The target is a BON domain-containing protein from the Terrabacteria group.

Target sequence: MPLEDKQTRRLVEREVAKHPIDSSLMTVAVINGVAYLGGRAGPLRGALGRGVDVKRELGLIAEAVSQLRGIQDVVNDVQLGL

Starting antibody Fv, numbered sequentially along each chain: VH: QVQLVQSGAEVKKPGSSVKVSCKASGGTYNVYAISWVRQAPGQGLEWMGWIIPILGITNYAQKFQGRVIITADESSNTAYMELNSLKSEDTAVYYCAKEVGPDPGSKILDLNNGLEIWGQGTMVTVSS VL: DIVLTQTPLSLPVSLGDQASISCRSSQSLEDIFDHNALHWYLQKPGQSPKLLIYKASNRASGVPDRFSGSGSGTDFTLKISRVEAEDLGVYFCSQNLQGSPMTFGAGTKLELK

Backbone model:
């Protein structure tokens, strides 16, 4: 099995964390320059989540991840809802 | 144009295992998910699981968790599905299938596309 | 699991008729990119399924324009504007919404009257 690129995975995780969504149940792997985004994401509670379109934010995350150095492709398998 | 060619028909005894191969030619499927779907005689379609070959990540249908092993060998462009502890109700045609690829110019595969390319199917008969 | 209910289960037609097949989902199939993860297949006897429509309304490569798909959320429709002999067989809808196991409808048999 190919080894995971833990350094690039941390860059992806940092990118995810910039977005105003609850990403606490998301999973990230980076293997051979391919980022896998999985798990679940949903709205933040309270005022921080008000008016935020989680679907739109996940699309922005996938696009931003695709632009990171060391990422060739992104596989997005994130489910909406916590 | 990607083509998926599967291994030949098999007759198995209950309690045994079967391993079906699915070889890709005319392209690569390393980024795309490869699904395994079965169809019992006269019945509908039942998804078993998928693998993303370049990642080695698998996802199994709950019904088959613990009995199915899906693997891929990138060097030979071949995916495999192994089903253990066979029962007569496992008699079916087993298909491998590849999803529609990403839009042109996109690096993002969203794993929500249709199964564009299907293998020819492998009949597995389980009888005593 | 997401349940897909197809109606009708059998659809007798004459060649040249318009045909319409329904697929209803137990929950919304809108994905994280605002696409509907609902697909249509035709299976002829002794053959593998063939993709006709993906993401509710996109025709797959080589599929004639007499096939069209529509709908969103939970209700989807496949239409054939003028049925030809090569269109006879069983039609399945399927869904593969991210994070959910892929499921299929029970099928609709398109057959001659």
């Amino acid at each position: 099995m190919p080894l995971e690129d833990k350094q690039t995975r941390r860059l992806v995780e940092r990118e995810v964390a910039k977005h105003p969504i609850d990403s606490s149940l998301m999973t990230v792997a980076v293997i051979n320059g391919v980022a896998y985004l999985g798990g679940r994401a949903g709205p933040l509670r309270g005022a921080l989540g008000r008016g935020v379109d989680v679907k739109r934010e996940l699309g922005l995350i996938a696009e931003a991840v695709s632009q990171l150095r060391g990422i060739q492709d992104v596989v997005n398998d994130v489910q909406l809802g916590l | 144009q990607v083509q998926l060619v599967q291994s030949g028909a098999e007759v198995k005894k209950p309690g045994s295992s079967v391993k079906v191969s699915c070889k890709a030619s005319g392209g690569t499927y390393n980024v795309y998910a490869i699904s395994w779907v079965r169809q019992a005689p006269g019945q509908g379609l039942e998804w078993m699981g998928w693998i993303i070959p370049i990642l080695g990540i698998t996802n199994y249908a709950q019904k088959f968790q613990g009995r199915v092993i899906i693997t891929a060998d990138e060097s030979s462009n071949t995916a495999y599905m192994e089903l253990n502890s066979l029962k007569s109700e496992d008699t079916a045609v087993y298909y491998c299938a590849k999803e529609v690829g990403p839009d042109p110019g996109s690096k993002i595969l969203d794993l929500n596309n249709g199964l564009e390319i299907w293998g020819q199917g492998t009949m597995v008969t389980v009888s005593s | 699991d997401i349940v897909l209910t197809q109606t009708p289960l059998s659809l007798p037609v004459s060649l040249g008729d318009q045909a319409s097949i329904s697929c209803r989902s137990s929950q919304s199939l809108e994905d994280i990119f605002d696409h509907n993860a609902l697909h249509w297949y035709l299976q002829k006897p002794g053959q593998s399924p063939k993709l006709l429509i993906y993401k509710a309304s996109n025709r797959a490569s080589g599929v004639p324009d007499r096939f069209s798909g529509s709908g969103s959320g939970t209700d989807f429709t496949l239409k054939i504007s003028r049925v030809e002999a090569e269109d006879l067989g069983v039609y399945f809808c399927s869904q593969n919404l991210q994070g959910s196991p892929m499921t299929f409808g029970a099928g609709t048999k398109l057959e001659l009257k």

All structures and effects on binding here are computational predictions, not measurements.

## Step 1: K107Y + I32N + F33Y

The predicted affinity of heavy-chain K107Y + light-chain I32N + light-chain F33Y comes out far behind the starting design. Originally, K107 hydrogen-bonds to the backbones of target S66 and V74, I32 touches target L58 and L80, and F33 meets target G59 and N76. The variant cannot be placed reliably, and no single mutation can be blamed.

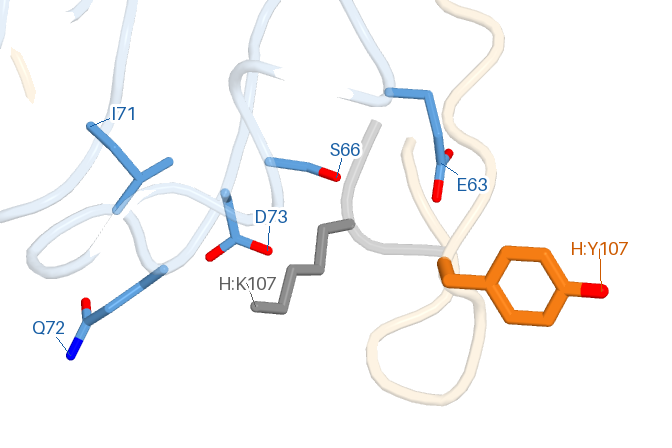
Heavy-chain K107Y overlaid on the earlier pose near target S66 and Q72, with the old side chain gray, the new one orange and target residues blue. Here and below, any dashes link polar atoms that lie close in one sampled model; some don't hold up in repeat predictions, and the text doesn't count them.

## Step 2: L109Y + D110S

The modelled interface for heavy-chain L109Y + D110S is likely better, making this the running best. Y109 keeps the backbone hydrogen bonds to target V74 and N76 and adds packing against V75, while heavy-chain I108 gains target E63. Position 110 only grazes target N76 either way, so the tyrosine is the more plausible contributor, though it is not tested alone.

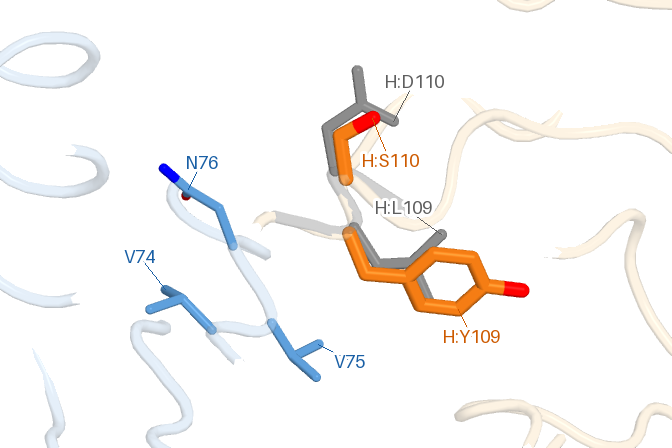
Heavy-chain L109Y + D110S beside target V74, V75 and N76.

## Step 3: L55E + S106K + Y109T

Following heavy-chain L55E + S106K + Y109T, the binder is expected to bind far less tightly, and no dependable pose emerges. L55 sits against target I31, V34 and Y36, a hydrophobic patch that probably suits glutamate poorly. Threonine also removes the ring resting on target V75.

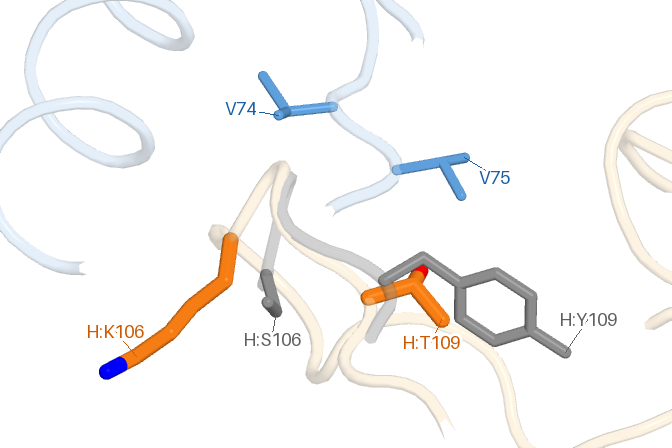
Heavy-chain Y109T + S106K with target V74 and V75.

## Step 4: I52A + I57L + G99L

With heavy-chain I52A + heavy-chain I57L + light-chain G99L, predicted association deteriorates sharply. Both isoleucines lean on target Y36, while G99 skims target D77 and Q79. Lost packing or added crowding could be responsible, but the new pose is too uncertain to tell.

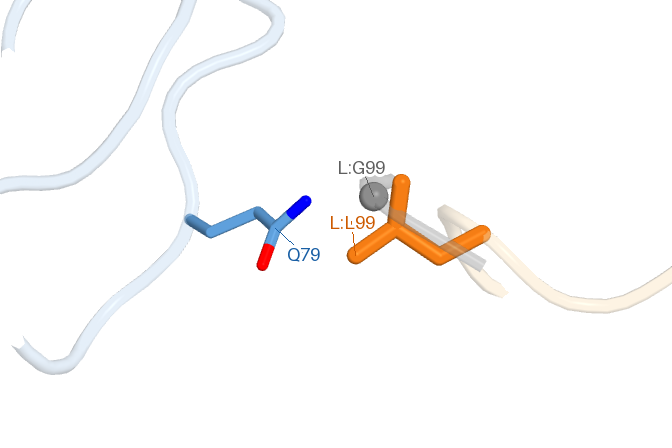
Light-chain G99L near target Q79.

## Step 5: S106P + D31Y

Under heavy-chain S106P + light-chain D31Y, computed affinity drops steeply. Light-chain position 31 loses its backbone hydrogen bond to target K55, and heavy-chain K107 lets go of target S66, perhaps because the neighboring proline reshapes the loop. New light-chain contacts elsewhere do not compensate.

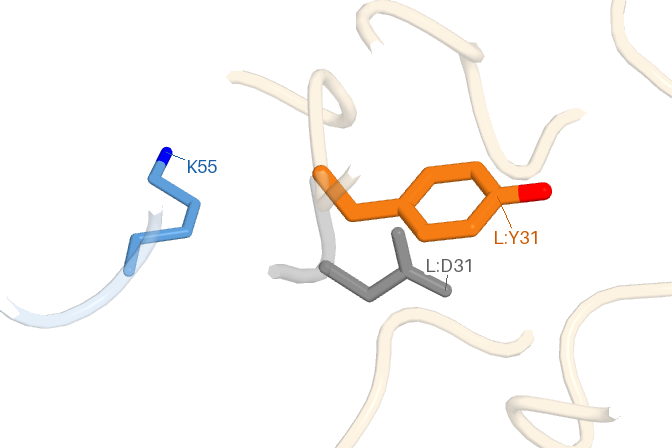
Light-chain D31Y beside target K55.

## Step 6: D34E + Q98L

Light-chain D34E + Q98L falls far behind the running best in predicted affinity. D34 forms a salt bridge with target K55, and Q98 rests against target D77. Glutamate keeps the charge but changes its reach, and leucine offers an aspartate no polar partner. Without a trustworthy pose, either explanation is tentative.

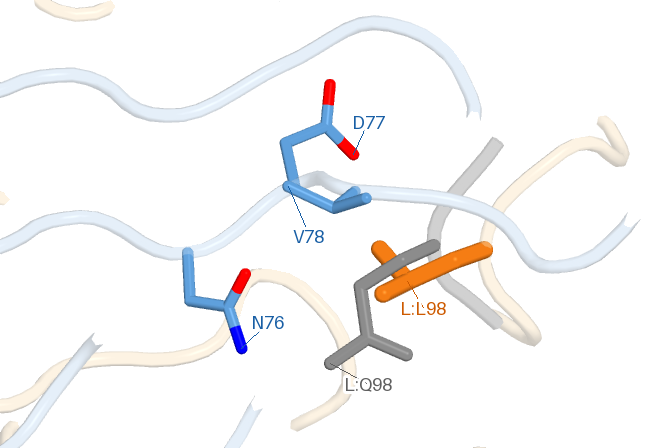
Light-chain Q98L near target N76, D77 and V78.

## Step 7: I108W + Q98H

The computed interface for heavy-chain I108W + light-chain Q98H is likely much worse. W108 keeps target A62 but trades E63 for V74, H98 hydrogen-bonds to target D77, and light-chain F33 loses target N76. The bulky indole may fit awkwardly against the target helix.

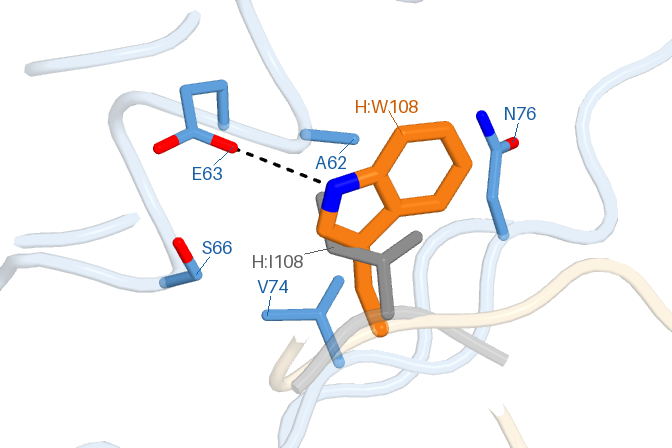
Heavy-chain I108W among target A62, E63, S66 and V74.

## Step 8: N30G + L55I

Following heavy-chain N30G + L55I, the binder is predicted to bind more tightly, and both mutations carry forward. I55 still covers target I31, V34 and Y36, while heavy-chain I52 gains target V75. Isoleucine's branching may settle CDR-H2 more snugly, although position 30, which has no stable target contact, could help indirectly.

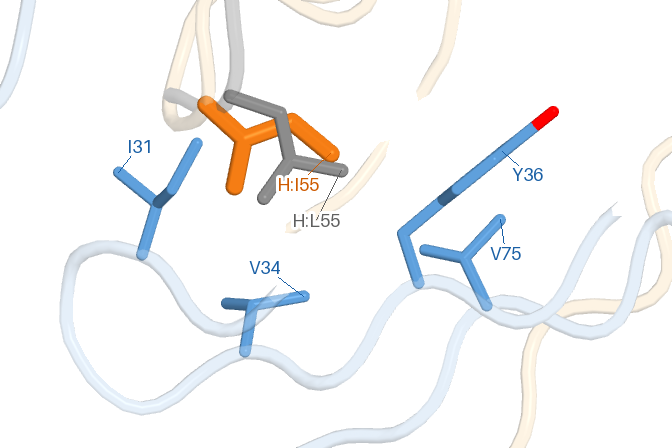
Heavy-chain L55I with target I31, V34, Y36 and V75.

## Step 9: Y29R + V100P + M102Y

With heavy-chain Y29R + heavy-chain V100P + light-chain M102Y, modelled association seems to improve, giving a new running best. None of these positions consistently touches the target before or after, so contacts do not explain the gain. An effect on loop shape is possible.

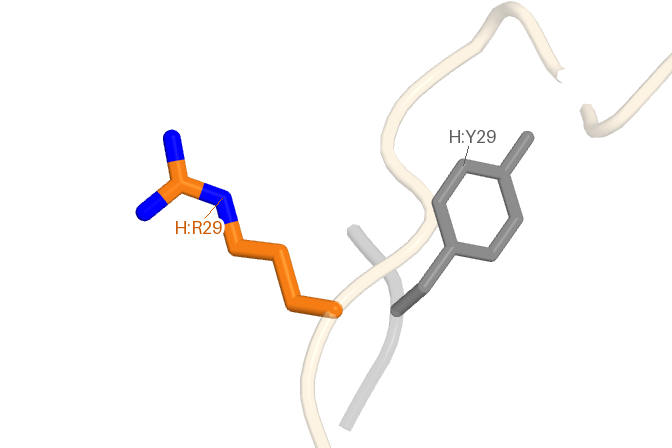
Heavy-chain Y29R, with no target residue close enough to draw.

## Step 10: S106Y + G99L

Under heavy-chain S106Y + light-chain G99L, predicted affinity goes down. Position 106 loses its glancing contact with target D73, while L99 reaches target G39 and Q79. Despite that extra packing, small residues may suit these loops better.

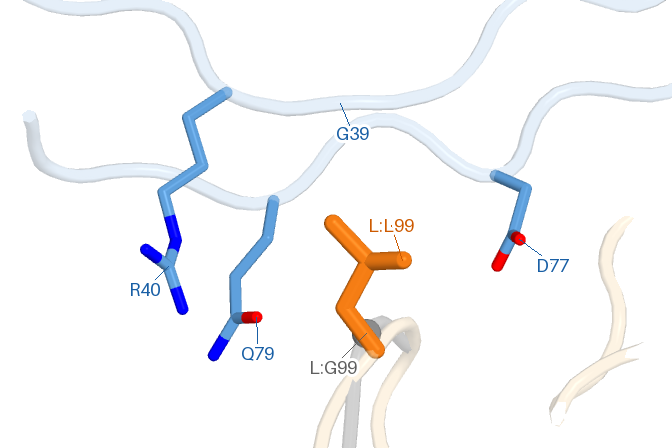
Light-chain G99L near target G39, R40, D77 and Q79.

## Step 11: I55F + Y109R + G99S

The expected affinity of heavy-chain I55F + heavy-chain Y109R + light-chain G99S comes out behind the running best. F55 extends to target A29 and V30, and the S99 backbone hydrogen-bonds to target Q79. However, R109 keeps only its backbone bonds, and both it and heavy-chain I52 lose target V75, which may outweigh the gains.

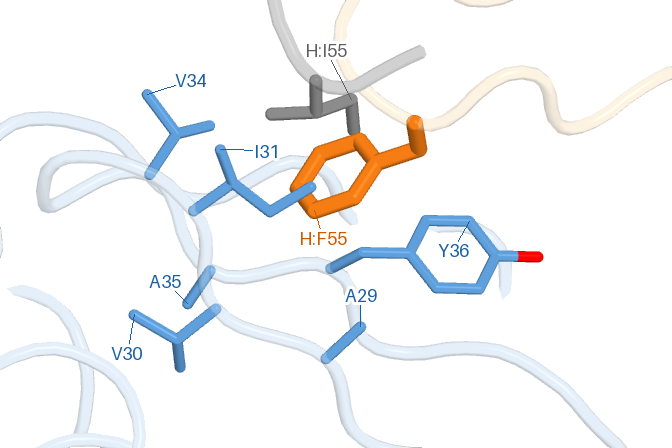
Heavy-chain I55F against target A29, V30, I31, V34 and Y36.

## Step 12: L111N + G99R

The modelled interface for heavy-chain L111N + light-chain G99R is likely worse. R99 gains a salt bridge to target D77 and a hydrogen bond to target Y36. But N111 gives up leucine's packing on target V75 and D77, and light-chain Q98 also loses D77. The polar gains apparently cannot replace that packing.

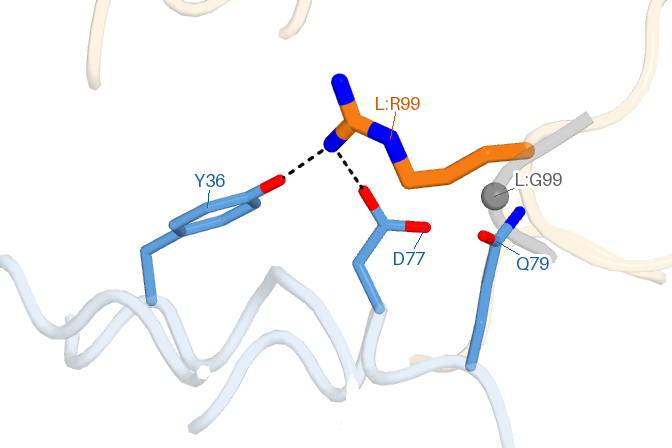
Light-chain G99R with target Y36, D77 and Q79.

## Step 13: V31A + F33H + D34P

Following heavy-chain V31A + light-chain F33H + light-chain D34P, predicted binding is about as tight as that of the running best, which stays unchanged. A31 merely brushes target D73 and V75, H33 loses target N76, and P34 loses the salt bridge to target K55. Those contacts may be dispensable, or offset as heavy-chain I108 gains target S66 and V74.

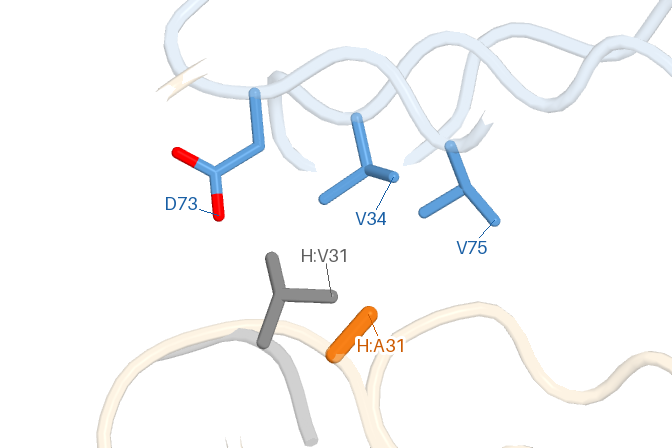
Heavy-chain V31A near target V34, D73 and V75.

## Step 14: I54V + Y109P

With heavy-chain I54V + Y109P, computed association deteriorates greatly, leaving no reliable pose. I54 normally touches target V34 and bonds to N32 through its backbone. Proline lacks an amide hydrogen, so it probably disrupts position 109's backbone pairing with target V74 and N76.

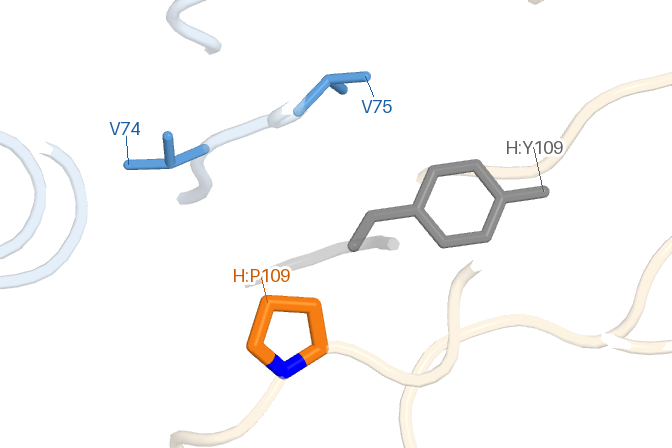
Heavy-chain Y109P overlaid on the earlier pose beside target V74 and V75.

## Step 15: I52M + G99T

Under heavy-chain I52M + light-chain G99T, expected affinity falls. M52 retains target V75 and T99 picks up target D77, but heavy-chain L111 loses V75 and light-chain Q98 loses D77. The new side chains may be displacing their neighbors.

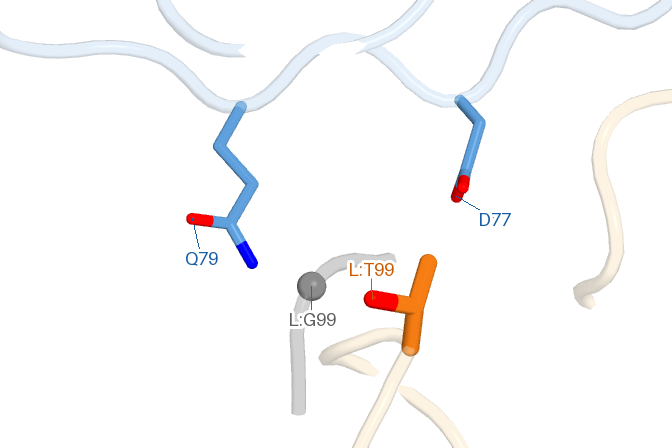
Light-chain G99T near target D77 and Q79, with the old binder overlaid on the new pose.

## Step 16: I57L + L111V

Heavy-chain I57L + L111V trails the running best in predicted affinity. L57 still meets target Y36, whereas V111 only grazes target V75 and N76. Valine is probably too short to reproduce leucine's packing on target V75 and D77.

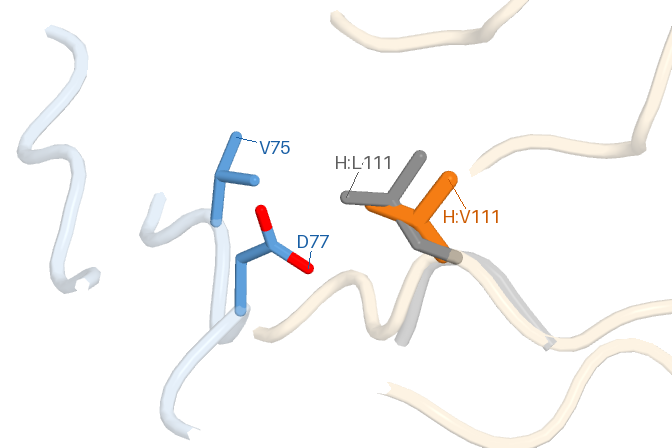
Heavy-chain L111V beside target V75 and D77.

## Step 17: I55F + Y109L + L111M

The computed interface for heavy-chain I55F + Y109L + L111M is likely worse. F55 again spreads across more of the target strands, but heavy-chain positions 109 and 52 lose target V75, and M111 loses target D77. As in step 11, thinner coverage of V75 is a plausible cost.

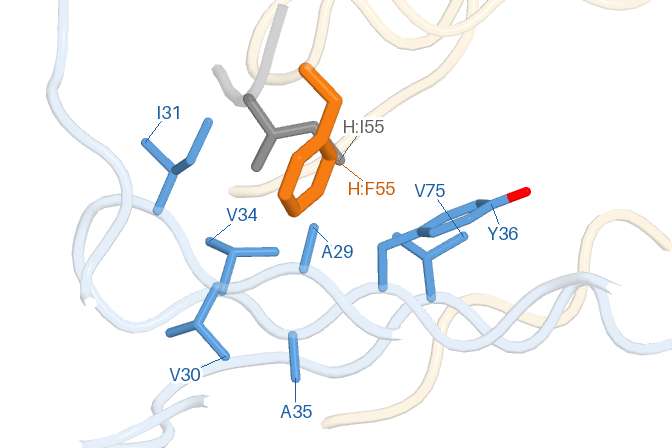
Heavy-chain I55F with target A29, I31, V34, Y36 and V75.

## Step 18: V31F + Q98K

Following heavy-chain V31F + light-chain Q98K, the binder is expected to bind much less tightly. F31 keeps target V34 and D73 and adds V75. K98 swaps target D77 for a hydrogen bond to the target N76 backbone, while light-chain F33 leaves N76. These shifts do not clearly explain so large a drop.

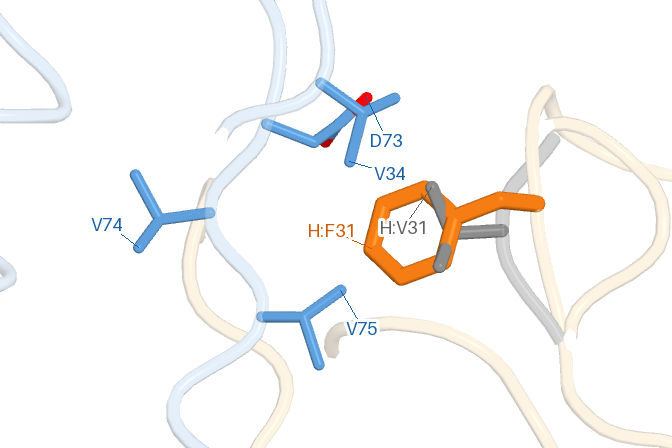
Heavy-chain V31F near target V34, D73, V74 and V75.

## The resulting design

The overall best is the step 9 design, predicted to bind far better than the start, with a confidently modelled interface. It carries heavy-chain Y29R + N30G + L55I + V100P + L109Y + D110S and light-chain M102Y.

Final sequence: VH: QVQLVQSGAEVKKPGSSVKVSCKASGGTRGVYAISWVRQAPGQGLEWMGWIIPIIGITNYAQKFQGRVIITADESSNTAYMELNSLKSEDTAVYYCAKEPGPDPGSKIYSLNNGLEIWGQGTMVTVSS VL: DIVLTQTPLSLPVSLGDQASISCRSSQSLEDIFDHNALHWYLQKPGQSPKLLIYKASNRASGVPDRFSGSGSGTDFTLKISRVEAEDLGVYFCSQNLQGSPYTFGAGTKLELK

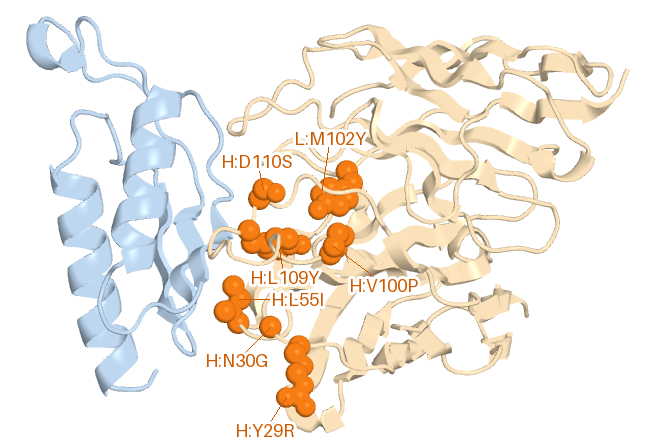
The final complex, with the target pale blue, the binder pale orange and side chains that differ from the start as orange spheres.

The predictions favor a CDR-H3 whose backbone pairs with the target strand at V74 and N76 through heavy-chain K107 and Y109. Around target V75 they favor heavy-chain tyrosine at 109, leucine at 111 and isoleucine at 52. Branched hydrophobic side chains at heavy-chain 54, 55 and 57 cover the target's I31, V34 and Y36 patch. Heavy-chain I108 meets the target helix, and polar light-chain Q98 rests on target D77. The light-chain F33 and D34 contacts look more negotiable.

Since mutations always come in groups, the cautions are inferences. The predictions disfavor proline at heavy-chain 109, charge at 55, shorter side chains at 111 and extra bulk at 106 or 108. Every variant replacing light-chain Q98 or G99 also fares worse, even when it adds hydrogen bonds or a salt bridge.